User: The target is a Cyanovirin-N domain-containing protein from Claviceps.

Target sequence: MHALNLLALLLPLAAANTHAQCDCMSWSEGQDWIHNAGLTQAVCNSSFYKNKAKFNPTTNRCEGLTNFWIDGKTWEDQCKSSGKGYVDAHGTHLKVGAAVGSCPDRP

Starting minibinder: NPSSPSAGESEEDRENRKKALRSLLRQLRRGNDPQAQQIAARILADWQEEQQAARRRADADPEEQELLRQLMRVYHALQQ

Predicted starting complex, target first:
Amino acid sequence: MHALNLLALLLPLAAANTHAQCDCMSWSEGQDWIHNAGLTQAVCNSSFYKNKAKFNPTTNRCEGLTNFWIDGKTWEDQCKSSGKGYVDAHGTHLKVGAAVGSCPDRP
Amino acid sequence: NPSSPSAGESEEDRENRKKALRSLLRQLRRGNDPQAQQIAARILADWQEEQQAARRRADADPEEQELLRQLMRVYHALQQ
């Protein structure tokens, strides 16, 4: 069955961009690029990831809960969108000049 | 041209992306910055994914494209 064989060959590529953990990296004028724990926490606690993932303050990463894998493209889109205006853990309203997502497979 | 990406992007956003790329290049050129290398790898992977998916960037900013080419050269030189 050629169609089933093609689908089997494509499955590993589709799963290659799903991850257990992700963070946001950002840049703002006058500063170097950094891993941004405040932005990461804001995205992780957003309605998009509520009840699906939990922010880990030891690693400063968003971790998928049981049976939830974080899509790397969606995660990065959320970092960029929230980077235009978010509230950090202290209630401070912030924005960044640029953002990307990072989804390492290890803590 | 209703599908143009520039219709949903401000001039400020475009300028910030270029400034952020210049900042990243400065961080890499200073050397010994593993976080900057991780960020560069992410940005270059995004750029390559857009090109390999045959996505059209009819209004791509030529200065931004030159900065991305520079970023690619500097990043790969650091991997040797």

Reply: All structures here are computed, and every effect on binding comes from a calculation on the interface rather than an experiment.

User: The first variant makes D13E and A20V in the binder's first helix. Asp13 forms a salt bridge with the target's Lys84, while Ala20 nestles against its Trp27 and Trp33. What happens?

Reply: The pair is predicted to destabilize the complex greatly, leaving no reliable binding arrangement. Valine may be too bulky beside the tryptophans, though neither swap is isolated.

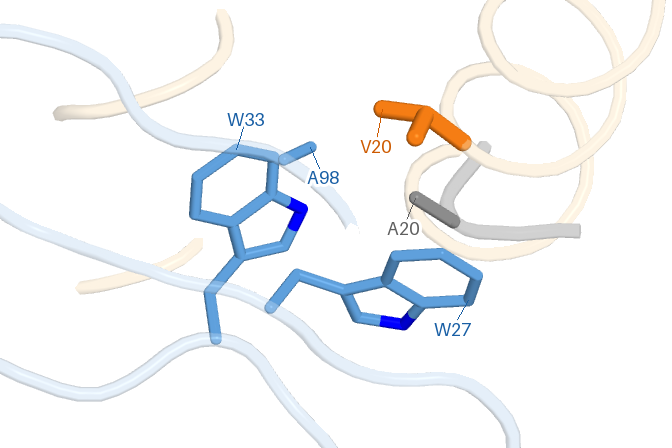
A20V near Trp27 and Trp33, with the old side chain gray, the new one orange and target residues blue. Each close-up shows one of several predicted models, with close polar atoms joined by dashes; the text counts only contacts that most of the models share.

User: What about N16S, K19R, A20I and Q38W? Asn16 touches the target's Gly97, Lys19 its Trp27 and Glu29, and Ala20 its tryptophans. Gln38, in the second helix, hydrogen-bonds to target His35.

Reply: Strong destabilization is predicted, with no dependable placement of the binder. Crowding at position 20 is again plausible, but any of these swaps could contribute.

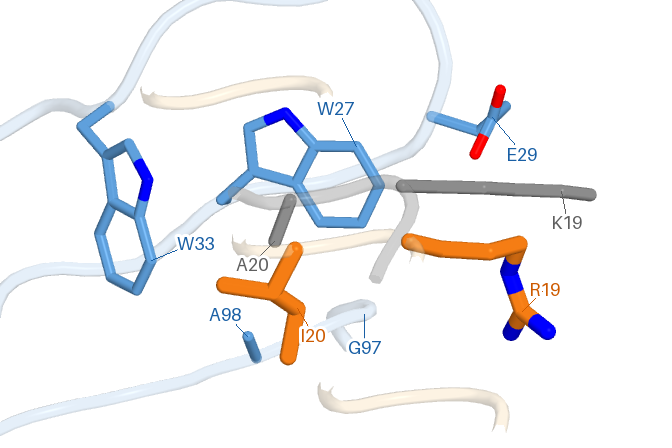
A20I and K19R beside target Trp27, Glu29 and Trp33.

User: Next are S23H, Q27R, R30N and I39L. Ser23 hydrogen-bonds to target Trp27, Gln27 to the backbone of target Trp33. Arg30 pairs with the target's Asp32, and Ile39 meets its Met25 and Trp33.

Reply: These are predicted to destabilize the complex severely. The binder's position becomes uncertain, perhaps because several polar contacts are disturbed at once.

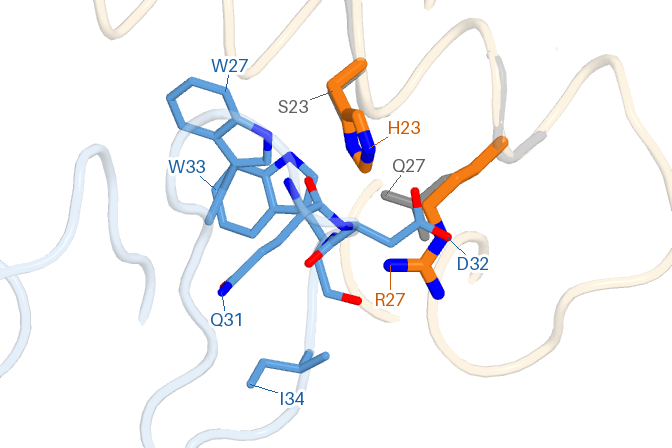
S23H and Q27R overlaid on the earlier pose, near target Trp27, Asp32 and Trp33.

User: And N16I, A20S, Q38L and R42K? The first three replace contacts with the target's Gly97, tryptophans and His35. Second-helix Arg42 pairs with its Glu76 and lies against Met25, Val100 and Gly101.

Reply: A large loss of stability is predicted, and no trustworthy arrangement emerges. Leucine cannot keep Gln38's hydrogen bond and lysine has less reach than arginine, but the cause is unresolved.

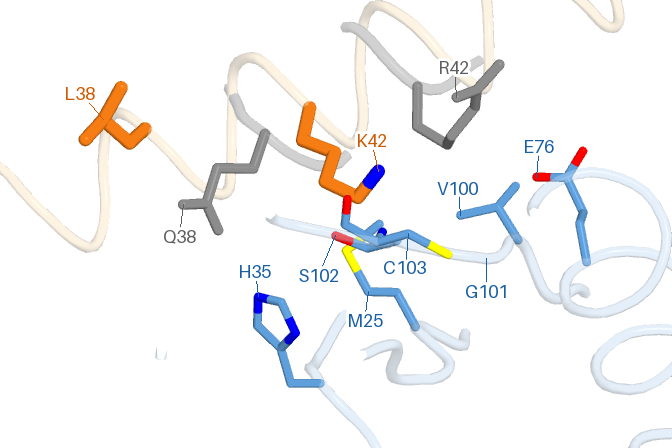
R42K and Q38L overlaid on the earlier pose, near target Met25, His35 and Glu76.

User: How about S3F with I39V? Ser3 sits in a loop without lasting target contact, and Ile39 touches the target's Met25 and Trp33.

Reply: This variant is predicted to stabilize the complex and becomes the current lead. Val39 keeps both contacts and adds target Val100, although Arg42 leaves Met25 and Gly101. The smaller side chain may fit this hydrophobic patch better. Phe3 makes no steady contact, but its contribution cannot be excluded.

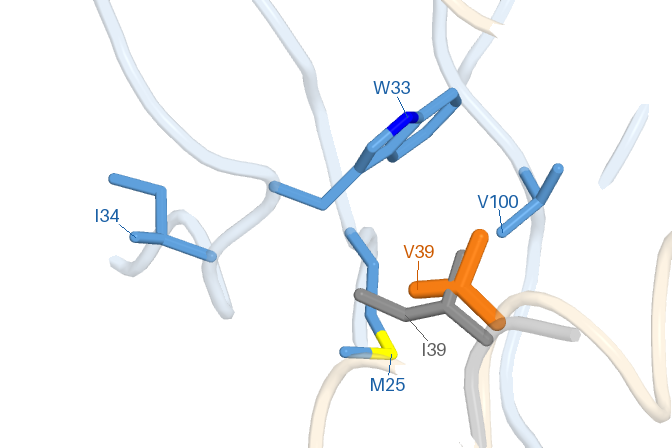
I39V among target Met25, Trp33 and Val100.

User: On that lead, what do D13E and S23K do? Asp13 pairs with target Lys84, and Ser23 hydrogen-bonds to target Trp27.

Reply: Together they are predicted to destabilize the complex. Glu13 preserves the salt bridge. Lys23 gains one with target Asp32 but loses the hydrogen bond to Trp27, possibly a poor trade.

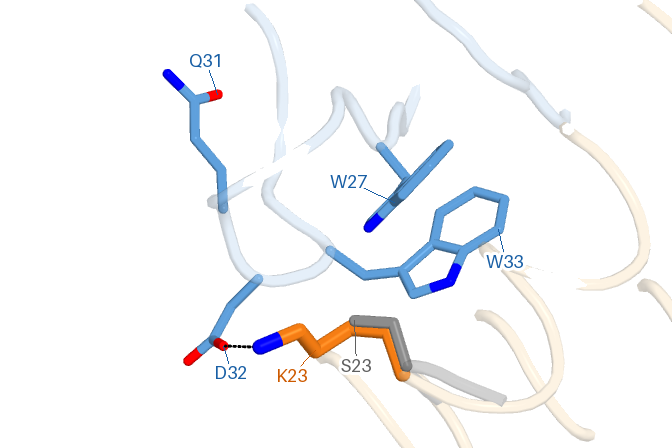
S23K near target Trp27 and Asp32.

User: What about N16S alone, where asparagine rests against target Gly97?

Reply: Predicted stability is essentially unchanged, so the lead stays. Ser16 still touches Gly97 and hydrogen-bonds to its backbone, suggesting that either small polar residue serves here.

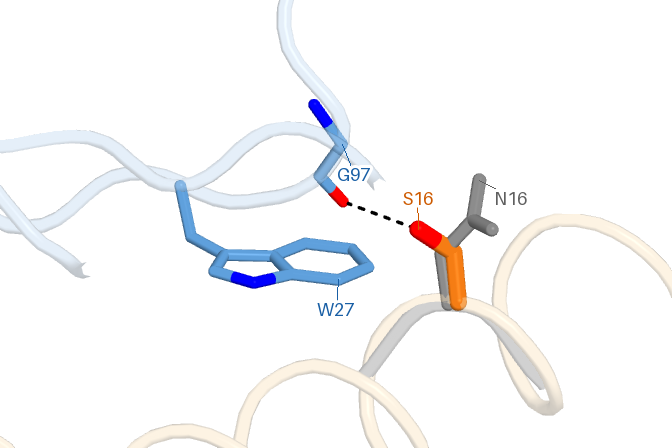
N16S beside target Trp27 and Gly97.

User: And S23K by itself, replacing the serine bonded to target Trp27?

Reply: The single swap is predicted to destabilize the complex. Lysine again touches Trp27 and pairs with target Asp32, without the original hydrogen bond. A compact hydroxyl apparently suits this spot better than a long, charged chain.

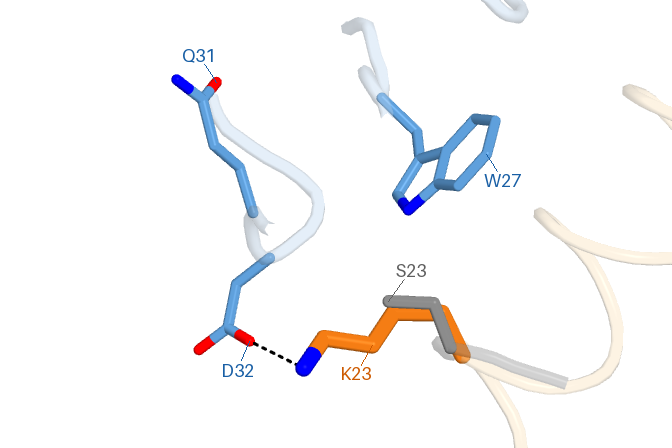
S23K with target Trp27, Gln31 and Asp32.

User: Lys19 lies against target Trp27 and forms a salt bridge with target Glu29. What does K19Y do?

Reply: The prediction is a less stable complex. Tyrosine keeps the Trp27 contact but has no charge to pair with Glu29, which may account for the cost in this lead.

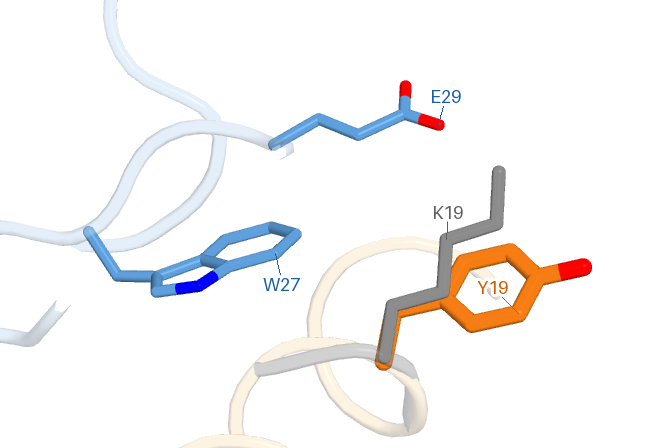
K19Y beside target Trp27 and Glu29.

User: In the current lead, Gln38 hydrogen-bonds to the target's His35 and Ser102. How does Q38R fare?

Reply: It is predicted to stabilize the complex and is carried forward. Arg38 gives up those hydrogen bonds and lies against the target's Met25 and Ser102. Its long side chain probably covers this surface more effectively.

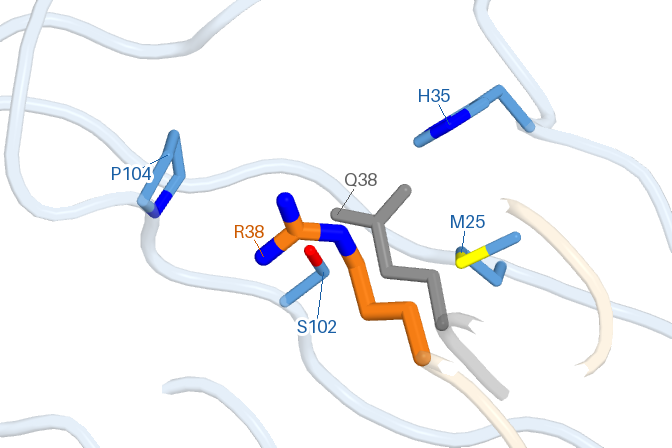
Q38R among target Met25, His35 and Ser102.

User: Now take E12D, N16G, R38E and V39I. First-helix Glu12 grazes the target's Lys95, Asn16 meets its Trp27 and Gly97, Arg38 its Met25 and Ser102, and Val39 its hydrophobic patch.

Reply: The complex is predicted to be far less stable. Asp12 has no lasting contact, and Gly16 only brushes its partners. Glu38 hydrogen-bonds to Ser102 but leaves Met25, while Ile39 loses Val100. Thinner packing across both helices is a likely cause.

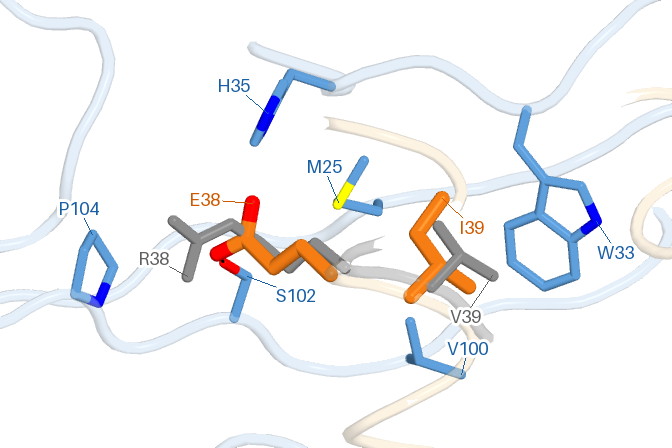
V39I and R38E near target Met25, Val100 and Ser102.

User: What of K19H, L24I, R30Q and Q35L? Lys19 and Arg30 pair with the target's Glu29 and Asp32. Leu24 touches its Trp33, and second-helix Gln35 its Met25 and His35.

Reply: They are predicted to destabilize the complex sharply, with no convincing docked arrangement. Removing positive charges that face acidic residues may contribute, though the swaps cannot be separated.

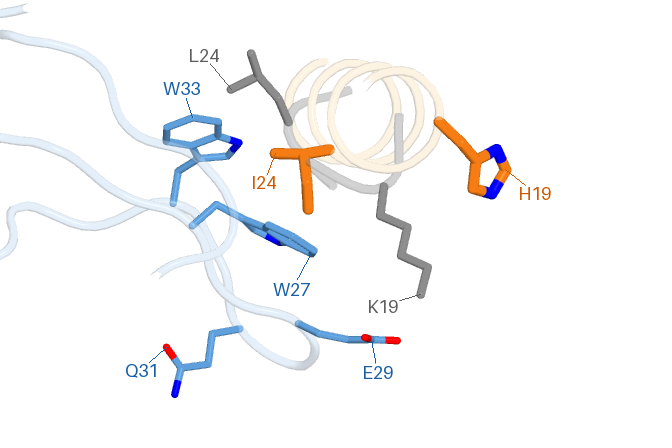
K19H and L24I overlaid on the earlier pose, near target Trp27, Glu29 and Trp33.

User: Consider A20V, S23T, D46Q and E49V. Ala20 and Ser23 both meet target Trp27. In the second helix, Asp46 pairs with the target's Lys80 close to its like-charged Glu76, and Glu49 skims its Lys73.

Reply: Predicted stability falls steeply, and the binding geometry is unresolved. Branched side chains at 20 and 23 might crowd Trp27, but the lost acidic groups could also matter.

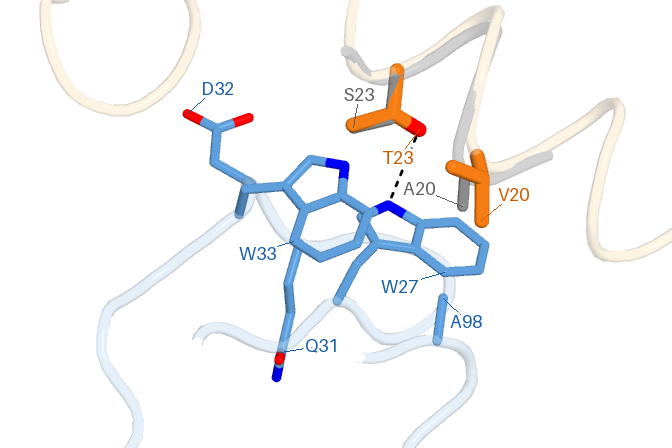
S23T and A20V near target Trp27, Gln31 and Trp33.

User: What if L24E and R30F replace the first helix's leucine against target Trp33 and its arginine paired with target Asp32?

Reply: Major destabilization is predicted, and the binder finds no well-defined position. Glutamate puts a charge where a hydrophobic contact was, and phenylalanine cannot form the salt bridge. Either could be costly.

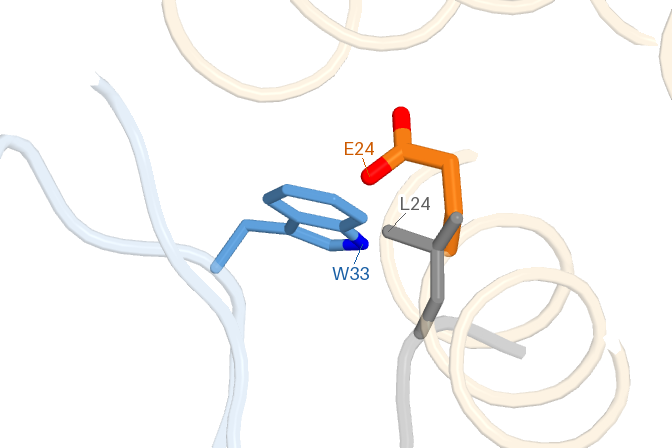
L24E beside target Trp33.

User: And Q27R with R42N? Gln27 touches the target's Asp32 and Trp33, while Arg42 reaches its Glu76 and Val100.

Reply: This pair is predicted to destabilize the complex substantially. Arg27 keeps the hydrogen bond to Trp33's backbone but loses the packing. Asn42 bonds to the backbone of target Gly101, yet loses Glu76 and Val100. Small shifts elsewhere, including Arg38 leaving target Met25, suggest the damage spreads beyond the swaps.

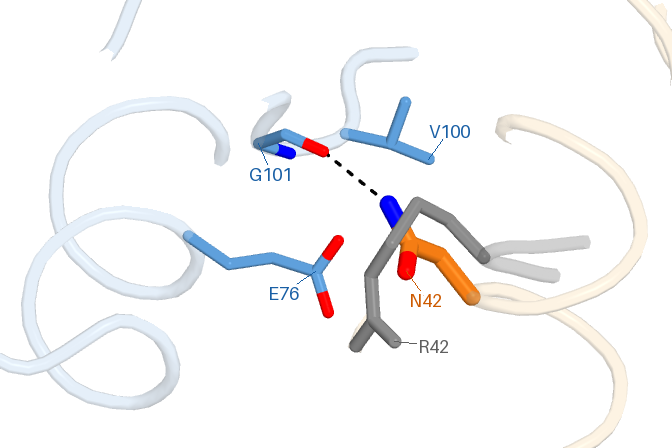
R42N near target Glu76, Val100 and Gly101.

User: How about L25Q and R38A? First-helix Leu25 has no steady target contact, whereas Arg38 lies against the target's Met25 and Ser102.

Reply: A much less stable complex is predicted. Neither new residue engages the target, and Arg42 loses target Val100. Shortening Arg38 is the likelier cause, although Gln25 could affect the binder's own fold.

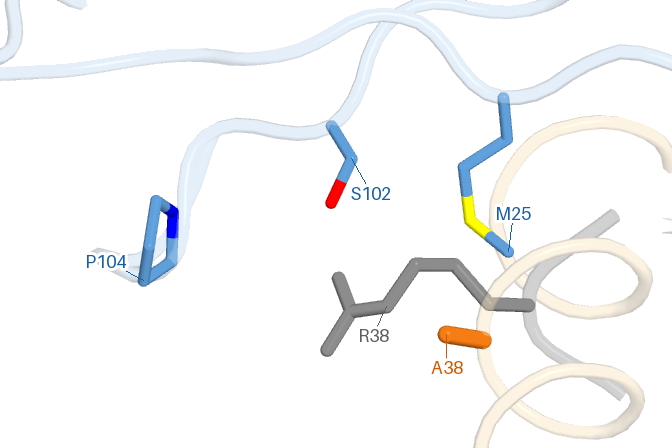
R38A near target Met25, Ser102 and Pro104.

User: Then come Q35I, A54G, D59N and R69P. Gln35 touches the target's Met25 and His35. Loop residues Ala54 and Asp59 and third-helix Arg69 make no lasting target contact.

Reply: The combination is predicted to stabilize the complex and becomes the current lead. Ile35 meets the target's Met25 and Ile34, a good hydrophobic match. Arg38 now pairs with target Asp23 and touches Pro104, despite the nearby positive Arg61. Binder Ile43 loses target Trp33 and Val100, and Asp46 loses Lys80. The other swaps remain out of contact but could act indirectly, so Ile35 cannot take sole credit.

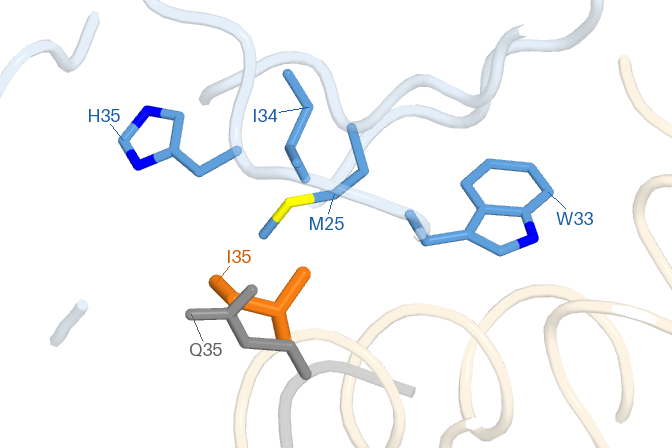
Q35I among target Met25, Ile34 and His35.

User: What does K19Y do in this lead, where Lys19 still contacts the target's Trp27 and Glu29?

Reply: This time predicted stability hardly moves, and Lys19 stays. Tyrosine again keeps Trp27 and loses the salt bridge. That bridge's value seems to depend on the surrounding design, and the contacts do not show why.

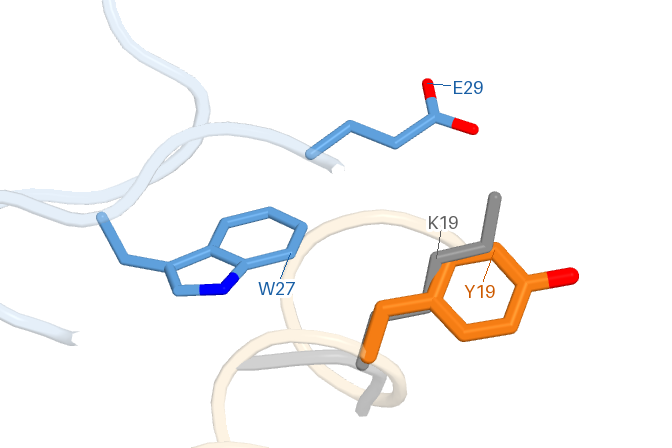
K19Y with target Trp27 and Glu29.

User: What about D13E, N16D, I35L and Q65E? Asp13 pairs with the target's Lys84, Asn16 touches its Trp27 and Gly97, and Ile35 its Met25 and Ile34. Third-helix Gln65 has no steady contact.

Reply: The variant is predicted to leave stability about the same, so the lead stands. Glu13 only grazes Lys84, Asp16 keeps its contacts but approaches negative target Glu29, and Glu65 stays unengaged. Leu35 adds the target's Trp33 and His35, while Ile43 regains Trp33 and Asp46 regains Lys80. Gains and losses may cancel.

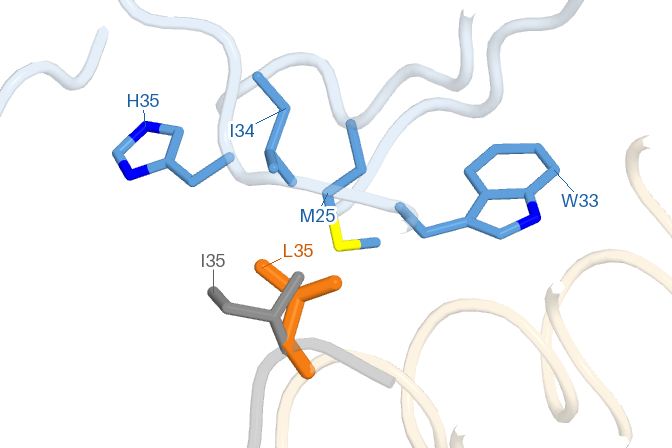
I35L among target Met25, Trp33, Ile34 and His35.

User: Which design is best overall, and what does this target want?

Reply: The best carries S3F, Q35I, Q38R, I39V, A54G, D59N and R69P. It is predicted to form a far more stable complex than the start, with a confidently modelled interface.

Final sequence: NPFSPSAGESEEDRENRKKALRSLLRQLRRGNDPIAQRVAARILADWQEEQQAGRRRANADPEEQELLPQLMRVYHALQQ

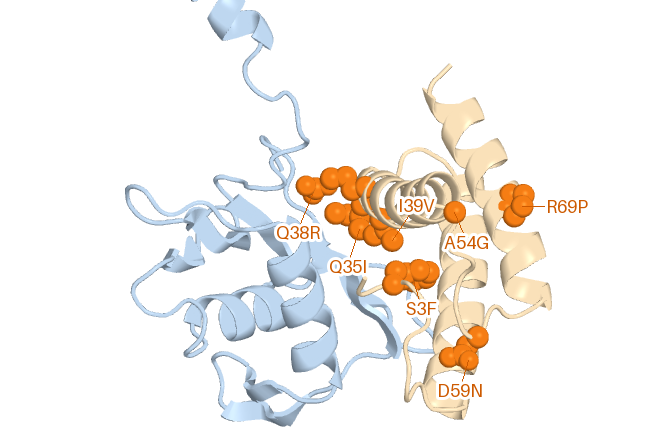
The final complex, with the target pale blue, the binder pale orange and side chains that differ from the start as orange spheres.

The predictions favor a close fit of the first helix against the target's Trp27 and Trp33, using small Ala20, hydrogen-bonding Ser23 and Gln27, and hydrophobic Leu24. Around these, binder Asp13, Lys19 and Arg30 pair with target Lys84, Glu29 and Asp32. Position 16 accepts asparagine or serine, and the need for lysine at 19 varies with the design.

On the second helix, they favor isoleucine or leucine at 35 and compact valine at 39, against the hydrophobic surface around target Met25. Long, positive arginines at 38 and 42 reach the target's Asp23 and Glu76.

The clearest swap to avoid is lysine at 23, despite its extra salt bridge. Variants that enlarge Ala20, put a charge at 24, or replace the arginine at 30, 38 or 42 are all predicted to be much less stable, though each carries other swaps that may share the blame.